The target was DNA polymerase III subunit chi from Moraxellaceae.

Target sequence: MADVGFYLIQSQIRQLDLACRICRKSIQTSQQPLLVKFDDINALQQFDALLWQFDASSFIAHDVDDLNSPICLSLTLPEQFDGDCLNLGQELVDPQRFLRVLEIIENTEAAKVTGRERFKAYRALGIEPVTHQV

Starting binder sequence: MSLEFLAKVVKRAPNAEQKIKVLRYLAEWLKARGKSEDETYDTVAELMLKNLGSTEGAEQLVRDVFNQ

Backbone model:
């Protein structure tokens, strides 16, 4: 059964900082690989640079477009992936392609509007998303 | 996670500091998989020389990990 989680930012944490923390936790708990989906190459390259620098003392294992990487940064979604997807793009991710889809909703009115629309879209697919306030 | 992946990542790492972090991880990863100290040294040293040459950071890595 597909699983969907929403991270609702309520604090001053920035979206990409939260995304880096999610990647680090994925490595630390190491049950499943994580694919991080972007809409454009500039966003992907920005996150790649952040991920290299995020933890001064440890290596967060990641690569671009390598589905065998523990963290895979990509502009595209594979047809099927035995792992999770962190959706940093604007399009809805088909939850049947992944073990779990994660969404981050920034603390702005625009992000809350699109977040509510995504939440409803997942419910229309028969999925009850789990929410986490951060 | 494989040796091939880690070798590719060392090459792609953006600077000496990040390459050293990957190589330190690689040394621990190899030891955890039962590689001898000599096997670990040979693998790490080869990648270190290819990607860093002889730098102070690389020399410190050798001293810290291999007690040379």
């Amino acid at each position: 059964m597909a699983d969907v989680g929403f991270y609702l930012i309520q604090s001053q944490i920035r979206q990409l900082d939260l995304a880096c923390r999610i990647c680090r936790k994925s490595i630390q708990t190491s049950q499943q690989p994580l694919l991080v989906k972007f809409d454009d190459i500039n966003a992907l390259q920005q996150f790649d640079a952040l991920l290299w620098q995020f933890d001064a003392s440890s290596f967060i294992a990641h690569d671009v477009d390598d589905l065998n990487s523990p963290i895979c940064l990509s502009l595209t979604l594979p047809e099927q992936f035995d792992g999770d997807c962190l959706n940093l793009g604007q399009e809805l991710v088909d939850p049947q392609r992944f073990l779990r889809v994660l969404e981050i909703i920034e603390n702005t009115e625009a992000a809350k509007v699109t977040g509510r629309e995504r939440f409803k879209a997942y419910r229309a697919l028969g999925i009850e998303p789990v929410t986490h306030q951060v | 996670m494989s040796l091939e992946f880690l070798a590719k990542v060392v090459k792609r790492a953006p600077n000496a500091e990040q390459k050293i972090k990957v190589l330190r991880y690689l040394a621990e990863w190899l030891k955890a998989r039962g590689k001898s100290e000599d096997e670990t040294y040979d693998t790490v040293a080869e990648l270190m020389l290819k990607n860093l040459g002889s730098t102070e950071g690389a020399e410190q890595l050798v001293r810290d990990v291999f007690n040379q």

All structures and binding changes described here were computed predictions, not measurements.

## Mutant 1: P14N

P14N was a predicted regression from the starting design. The binder's P14, in the loop between its first two helices, had rested against the target's W52. Asparagine kept no lasting contact with the target, and the binder's R12 also lost its hydrogen bond to the backbone of target H62. Proline offers a nonpolar ring and stiffens a loop, and either property may have been missed.

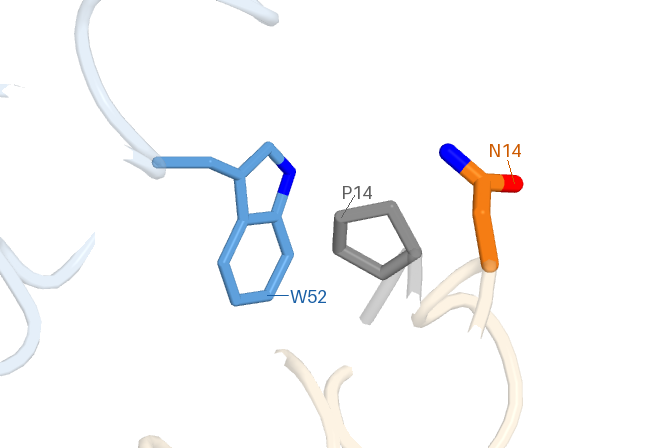
P14N beside target W52, with the old side chain in gray, the new one in orange and the target's residues in blue. Throughout, dashed lines are the polar contacts of just the one model drawn; only those that persist from model to model count as bonds in the text.

## Mutant 2: Q18I

The predicted binding call for Q18I was essentially no change, so the starting design was kept. In the binder's second helix, isoleucine lay against target W52 just as glutamine had. Nearby, the binder's R12 came into contact with W52 while its V22 lost touch with it. The more hydrophobic side chain seemed to redistribute contact around the tryptophan without any net benefit.

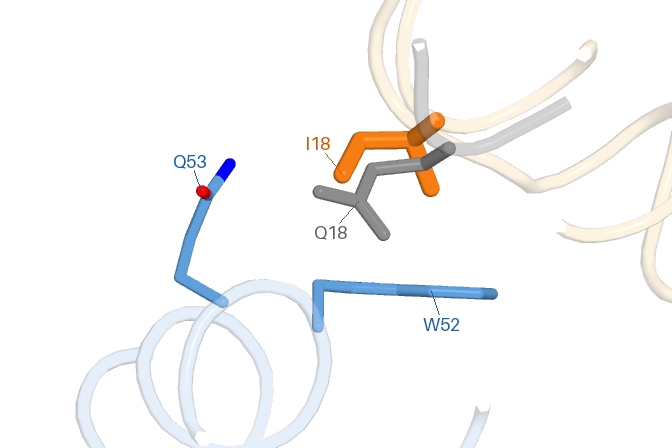
Q18I with target W52 and Q53.

## Mutant 3: Y25N

Introducing Y25N lowered the binder's predicted affinity. Y25, farther along the second helix, had set its ring against F59 in a target loop, whereas the shorter, polar asparagine only grazed that residue. The binder's K21 picked up a contact with target A56, but this apparently did not make up for the lost pairing of aromatic side chains.

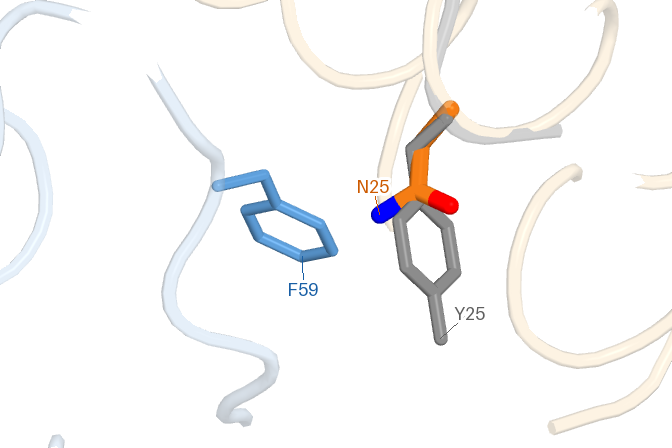
Y25N next to target F59.

## Mutant 4: A13L

Against the best design so far, still the starting sequence, A13L was predicted to lose heavily on binding. The binder's A13 sat in the loop after the first helix, its methyl group touching target W52. The mutant could not be placed on the target with confidence, so its contacts were unknown. Plausibly, a spot that suited alanine had no room for leucine.

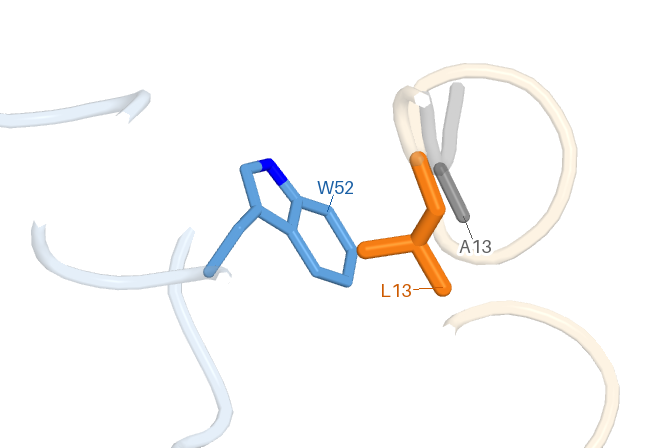
A13L near target W52, with the mutant laid onto the earlier design's pose.

## Mutant 5: F5L

F5L came out as a regression in predicted binding. From the binder's first helix, F5 had reached target A61, S69 and P70, but leucine retained only S69. Since both side chains are hydrophobic, the difference probably lay in size and shape: a broad, flat ring could span a patch that a smaller, branched group could not.

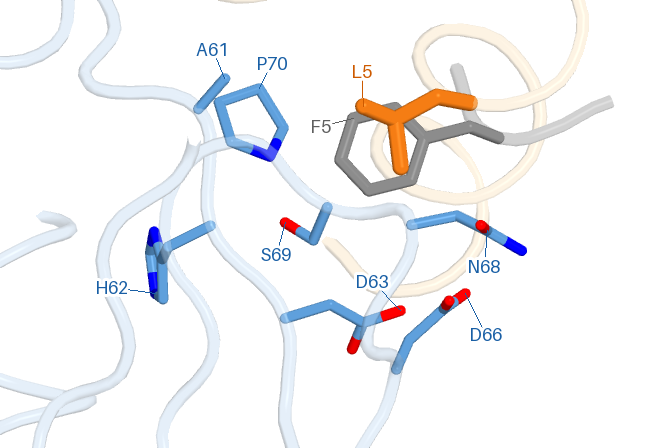
F5L among target residues including A61, S69 and P70.

## Mutant 6: P14V

For P14V, the computed call was a loss. Like asparagine at this loop position, valine failed to hold proline's contact with target W52, although the binder's F5 gained one with target H62. With a polar and a nonpolar replacement both falling short, proline's particular shape, or its restraint on the backbone, seemed to matter more than hydrophobicity alone.

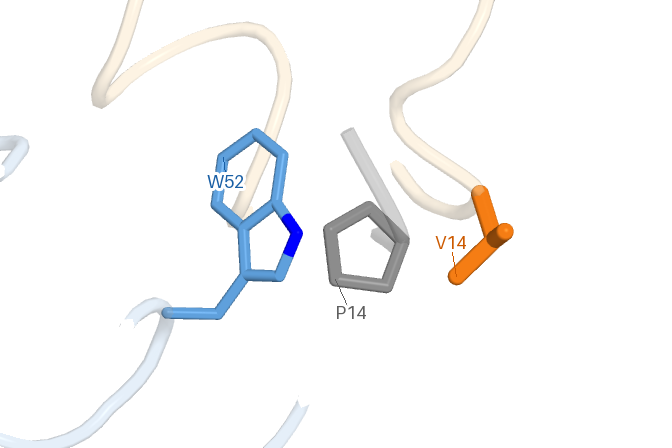
P14V beside target W52.

## Mutant 7: M1Y

Introducing M1Y sharply lowered the predicted affinity. M1, at the binder's amino terminus, had leaned on P70 in a target loop. With tyrosine there, no reliable arrangement of the complex emerged. A rigid ring may have fitted poorly where flexible methionine could adapt, though the original contact alone hardly explained so large an effect.

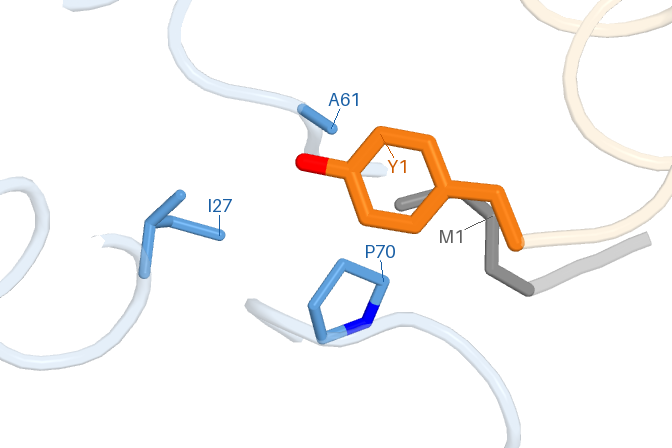
M1Y with target I27, A61 and P70.

## Mutant 8: R12W

R12W was expected to bind far less well than the best design so far. R12, at the end of the binder's first helix, had formed salt bridges with target D48 and D63, lain against D63 and donated a hydrogen bond to the H62 backbone. The mutant's placement was too uncertain to read contacts from. Tryptophan is bulky and uncharged, so it presumably could not stand in for arginine between acidic side chains.

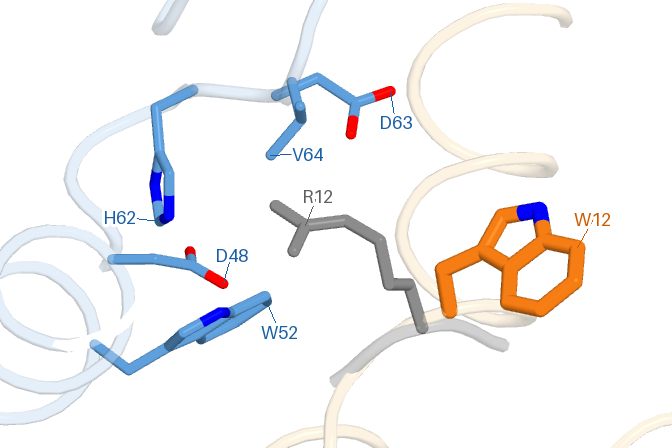
R12W among target D48, W52, H62 and D63.

## Mutant 9: V22N

V22N registered as a large predicted regression. In the binder's second helix, V22 had nestled against both W52 and F59 of the target, and the mutant gave no trustworthy binding geometry. Asparagine is close to valine in size, but its amide needs hydrogen-bond partners that aromatic faces supply poorly. Polarity was therefore the likely problem.

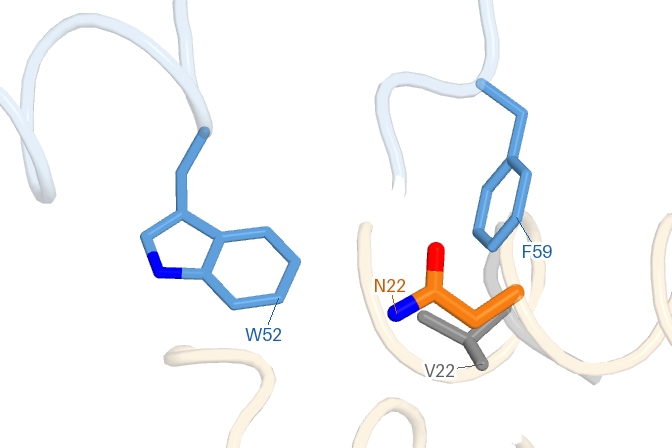
V22N with target W52 and F59.

## Mutant 10: K21R

The modelled verdict on K21R was a loss. K21, in the binder's second helix, had hydrogen-bonded to the backbone of target D55 and S58 and rested on S58. Arginine kept those bonds, added others to the backbone of W52 and A56, and rested on A56 instead. The binder's Q18 also gained a bond to the W52 backbone. These contacts did not explain the decline, a reminder that a richer hydrogen-bond network need not mean a better interface.

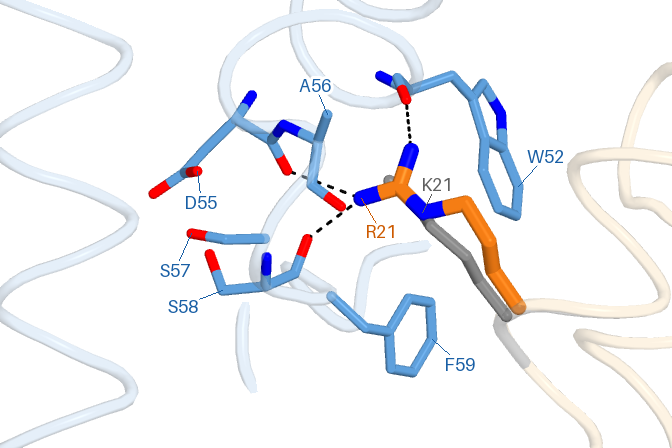
K21R with target W52 and the loop from D55 to F59.

## Mutant 11: V9Q

Introducing V9Q raised the predicted affinity, and this mutant became the best design so far. V9, in the binder's first helix, had touched target W52 and F59. Glutamine gave up W52, kept F59 and formed a hydrogen bond with D63 on a target strand. Elsewhere in the binder, R12 settled against W52 and K8 lost its salt bridge to target D66.

Position 9 lay where aromatic and acidic surfaces met. Glutamine probably suited that border because its methylene groups could lie along a ring while its amide reached a carboxylate.

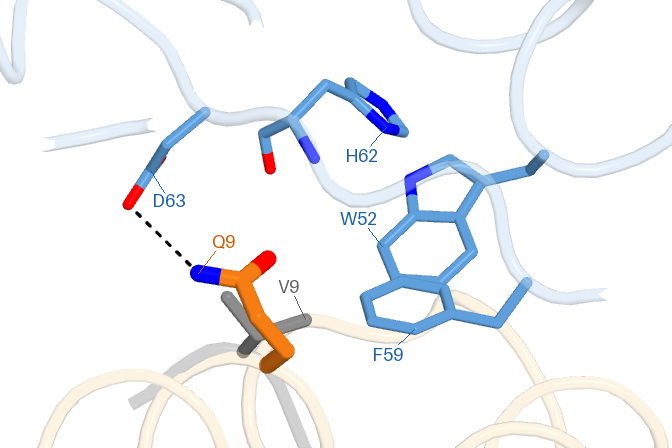
V9Q among target W52, F59, H62 and D63.

## Mutant 12: L49E

Against the best design so far, now carrying V9Q, L49E likely tied on predicted binding and was not kept. Position 49 lay in the binder's third helix, and neither leucine nor glutamate made persistent contact with the target. Even a switch from hydrophobic to charged mattered little there, presumably because it fell outside the interface.

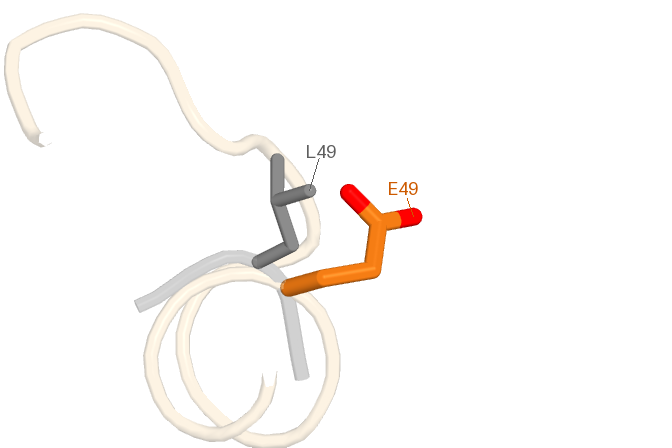
L49E, with no target residue close enough to be drawn.

## Mutant 13: D38E

D38E left predicted binding about where it was, and it was not carried forward. This substitution, also in the binder's third helix, preserved the negative charge and lengthened the side chain by a methylene group. Neither residue engaged the target in any sustained way, so the extra reach apparently had nothing to act on.

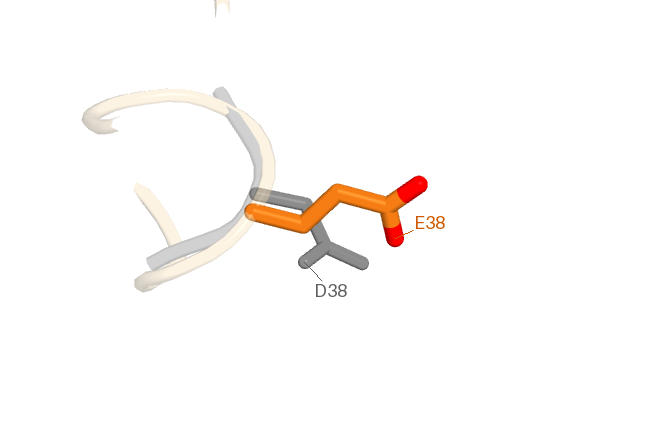
D38E, with no target residue near enough to show.

## Mutant 14: V22N with Q9 present

The predicted call for V22N, this time made in the V9Q design, was a large loss. Asparagine stayed against target F59 but lost valine's contact with W52. The binder's first helix also changed partners: L6 met F59, K8 lay against D63, and Q9 traded its hydrogen bond with D63 for one to the H62 backbone. The similar outcome in both backgrounds supported the inference that this aromatic pair needed a nonpolar partner at position 22.

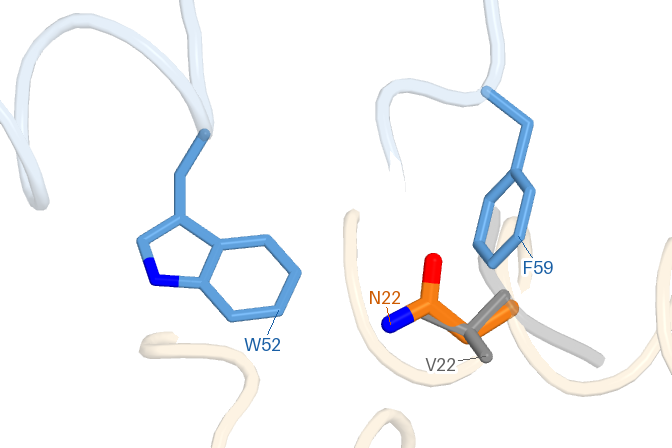
V22N in the V9Q design, with target W52 and F59.

## Mutant 15: R12K

Introducing R12K reduced the computed affinity. In the V9Q design, the binder's R12 had bridged target D48 and D63, lain against W52, H62 and D63, and hydrogen-bonded to H62, including its backbone. Lysine retained only the salt bridge to D63, while the binder's Q9 gained a bond to the H62 backbone.

Lysine cost less than tryptophan had, suggesting that positive charge helped but was not sufficient. Arginine's broad guanidinium group can engage several partners at once, which lysine's compact amino group does less readily.

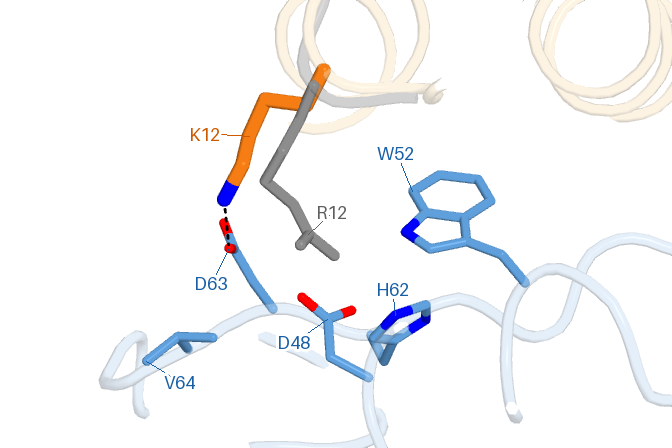
R12K among target D48, W52, H62 and D63.

## Mutant 16: A13M

Set against the best design so far, A13M was predicted to bind much more weakly. It replaced the binder's loop alanine, which had touched target W52, and left the position of the binder on the target unresolved. Flexible methionine thus fared as poorly as branched leucine, pointing to side-chain size as the likely limit at this site.

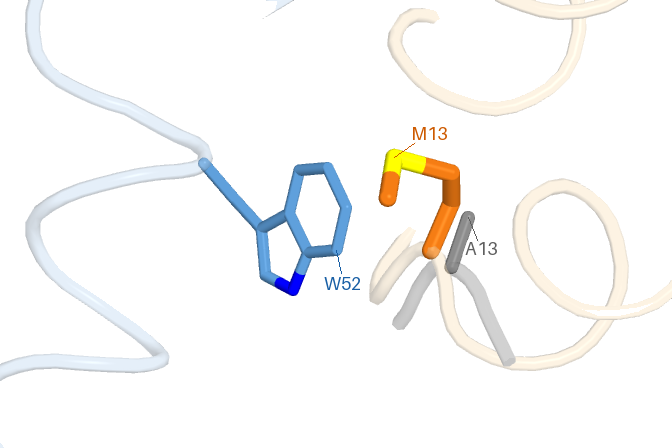
A13M near target W52.

## Mutant 17: F5W

F5W was a predicted improvement and, together with V9Q, formed the new best design so far. Tryptophan in the binder's first helix kept phenylalanine's contacts with target A61, S69 and P70, extended to F59, H62 and D63, and hydrogen-bonded to S69. The binder's Q9 also came to lie against D63, and its K21 gained contact with A56 and a hydrogen bond to that residue's backbone.

Leucine, phenylalanine and tryptophan thus formed a rising series. The larger indole probably covered this patch more fully, while also supplying a hydrogen-bond donor that the others lacked.

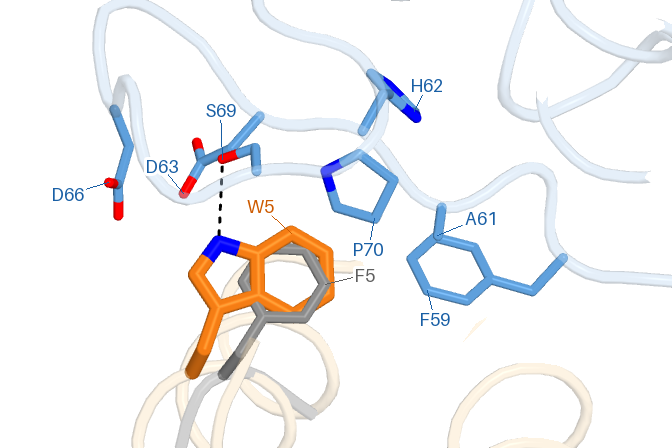
F5W among target F59, A61, H62, D63, S69 and P70.

## Mutant 18: M1L

The computed call for M1L, made in the V9Q/F5W design, was a loss. Leucine at the binder's amino terminus still touched target P70, as methionine had, but the binder's Q9 no longer lay snugly against D63. So small a change in contacts did not clearly explain the result. Since tyrosine had also been unfavorable, methionine's slender, flexible chain may simply have fitted this edge better.

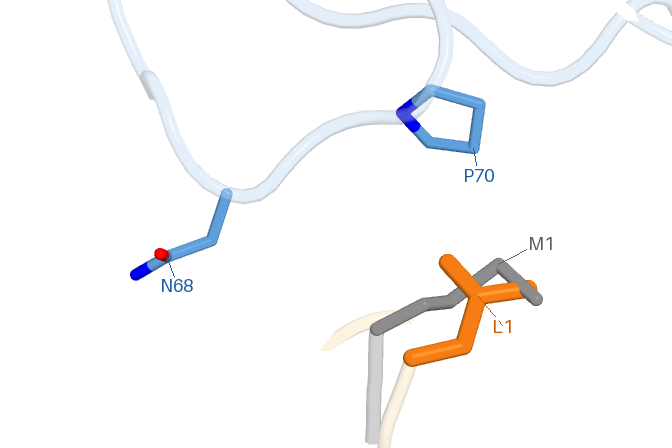
M1L with target N68 and P70.

## What the target favored

The best design overall carried V9Q/F5W. Its interface was modelled with confidence, and it was predicted to bind far better than the starting design.

Final binder sequence: MSLEWLAKQVKRAPNAEQKIKVLRYLAEWLKARGKSEDETYDTVAELMLKNLGSTEGAEQLVRDVFNQ

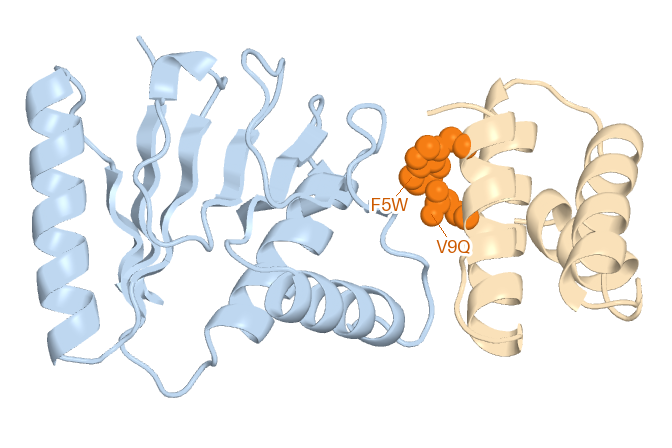
The whole final complex, with the target in pale blue, the binder in pale orange and the side chains that differ from the start as orange spheres.

The predictions favored a close, largely nonpolar fit around the target's W52 and F59. On the binder, that meant a small alanine at 13, proline at 14, a hydrophobic valine at 22 and an aromatic ring at 25. Position 18 accepted either glutamine or isoleucine, and the substitutions at 38 and 49, away from the interface, made little difference.

Toward the target's acidic residues, the predictions favored arginine at binder position 12, bridging D48 and D63, and glutamine at 9, linking F59 to D63. K8 paired with D63 and D66 in the final design, though it was never varied. Lysine was preferred to arginine at 21, against the backbone of the target's D55 and A56. The patch around target A61, S69 and P70 was best served by a large aromatic residue at binder position 5, with methionine at 1 alongside.

The changes to avoid, by these predictions, were above all added bulk at 13, a polar side chain at 22 and a large ring at 1 or 12. Smaller penalties came from shrinking the side chain at 5 or 25, replacing P14, or making the seemingly conservative swaps M1L, R12K and K21R.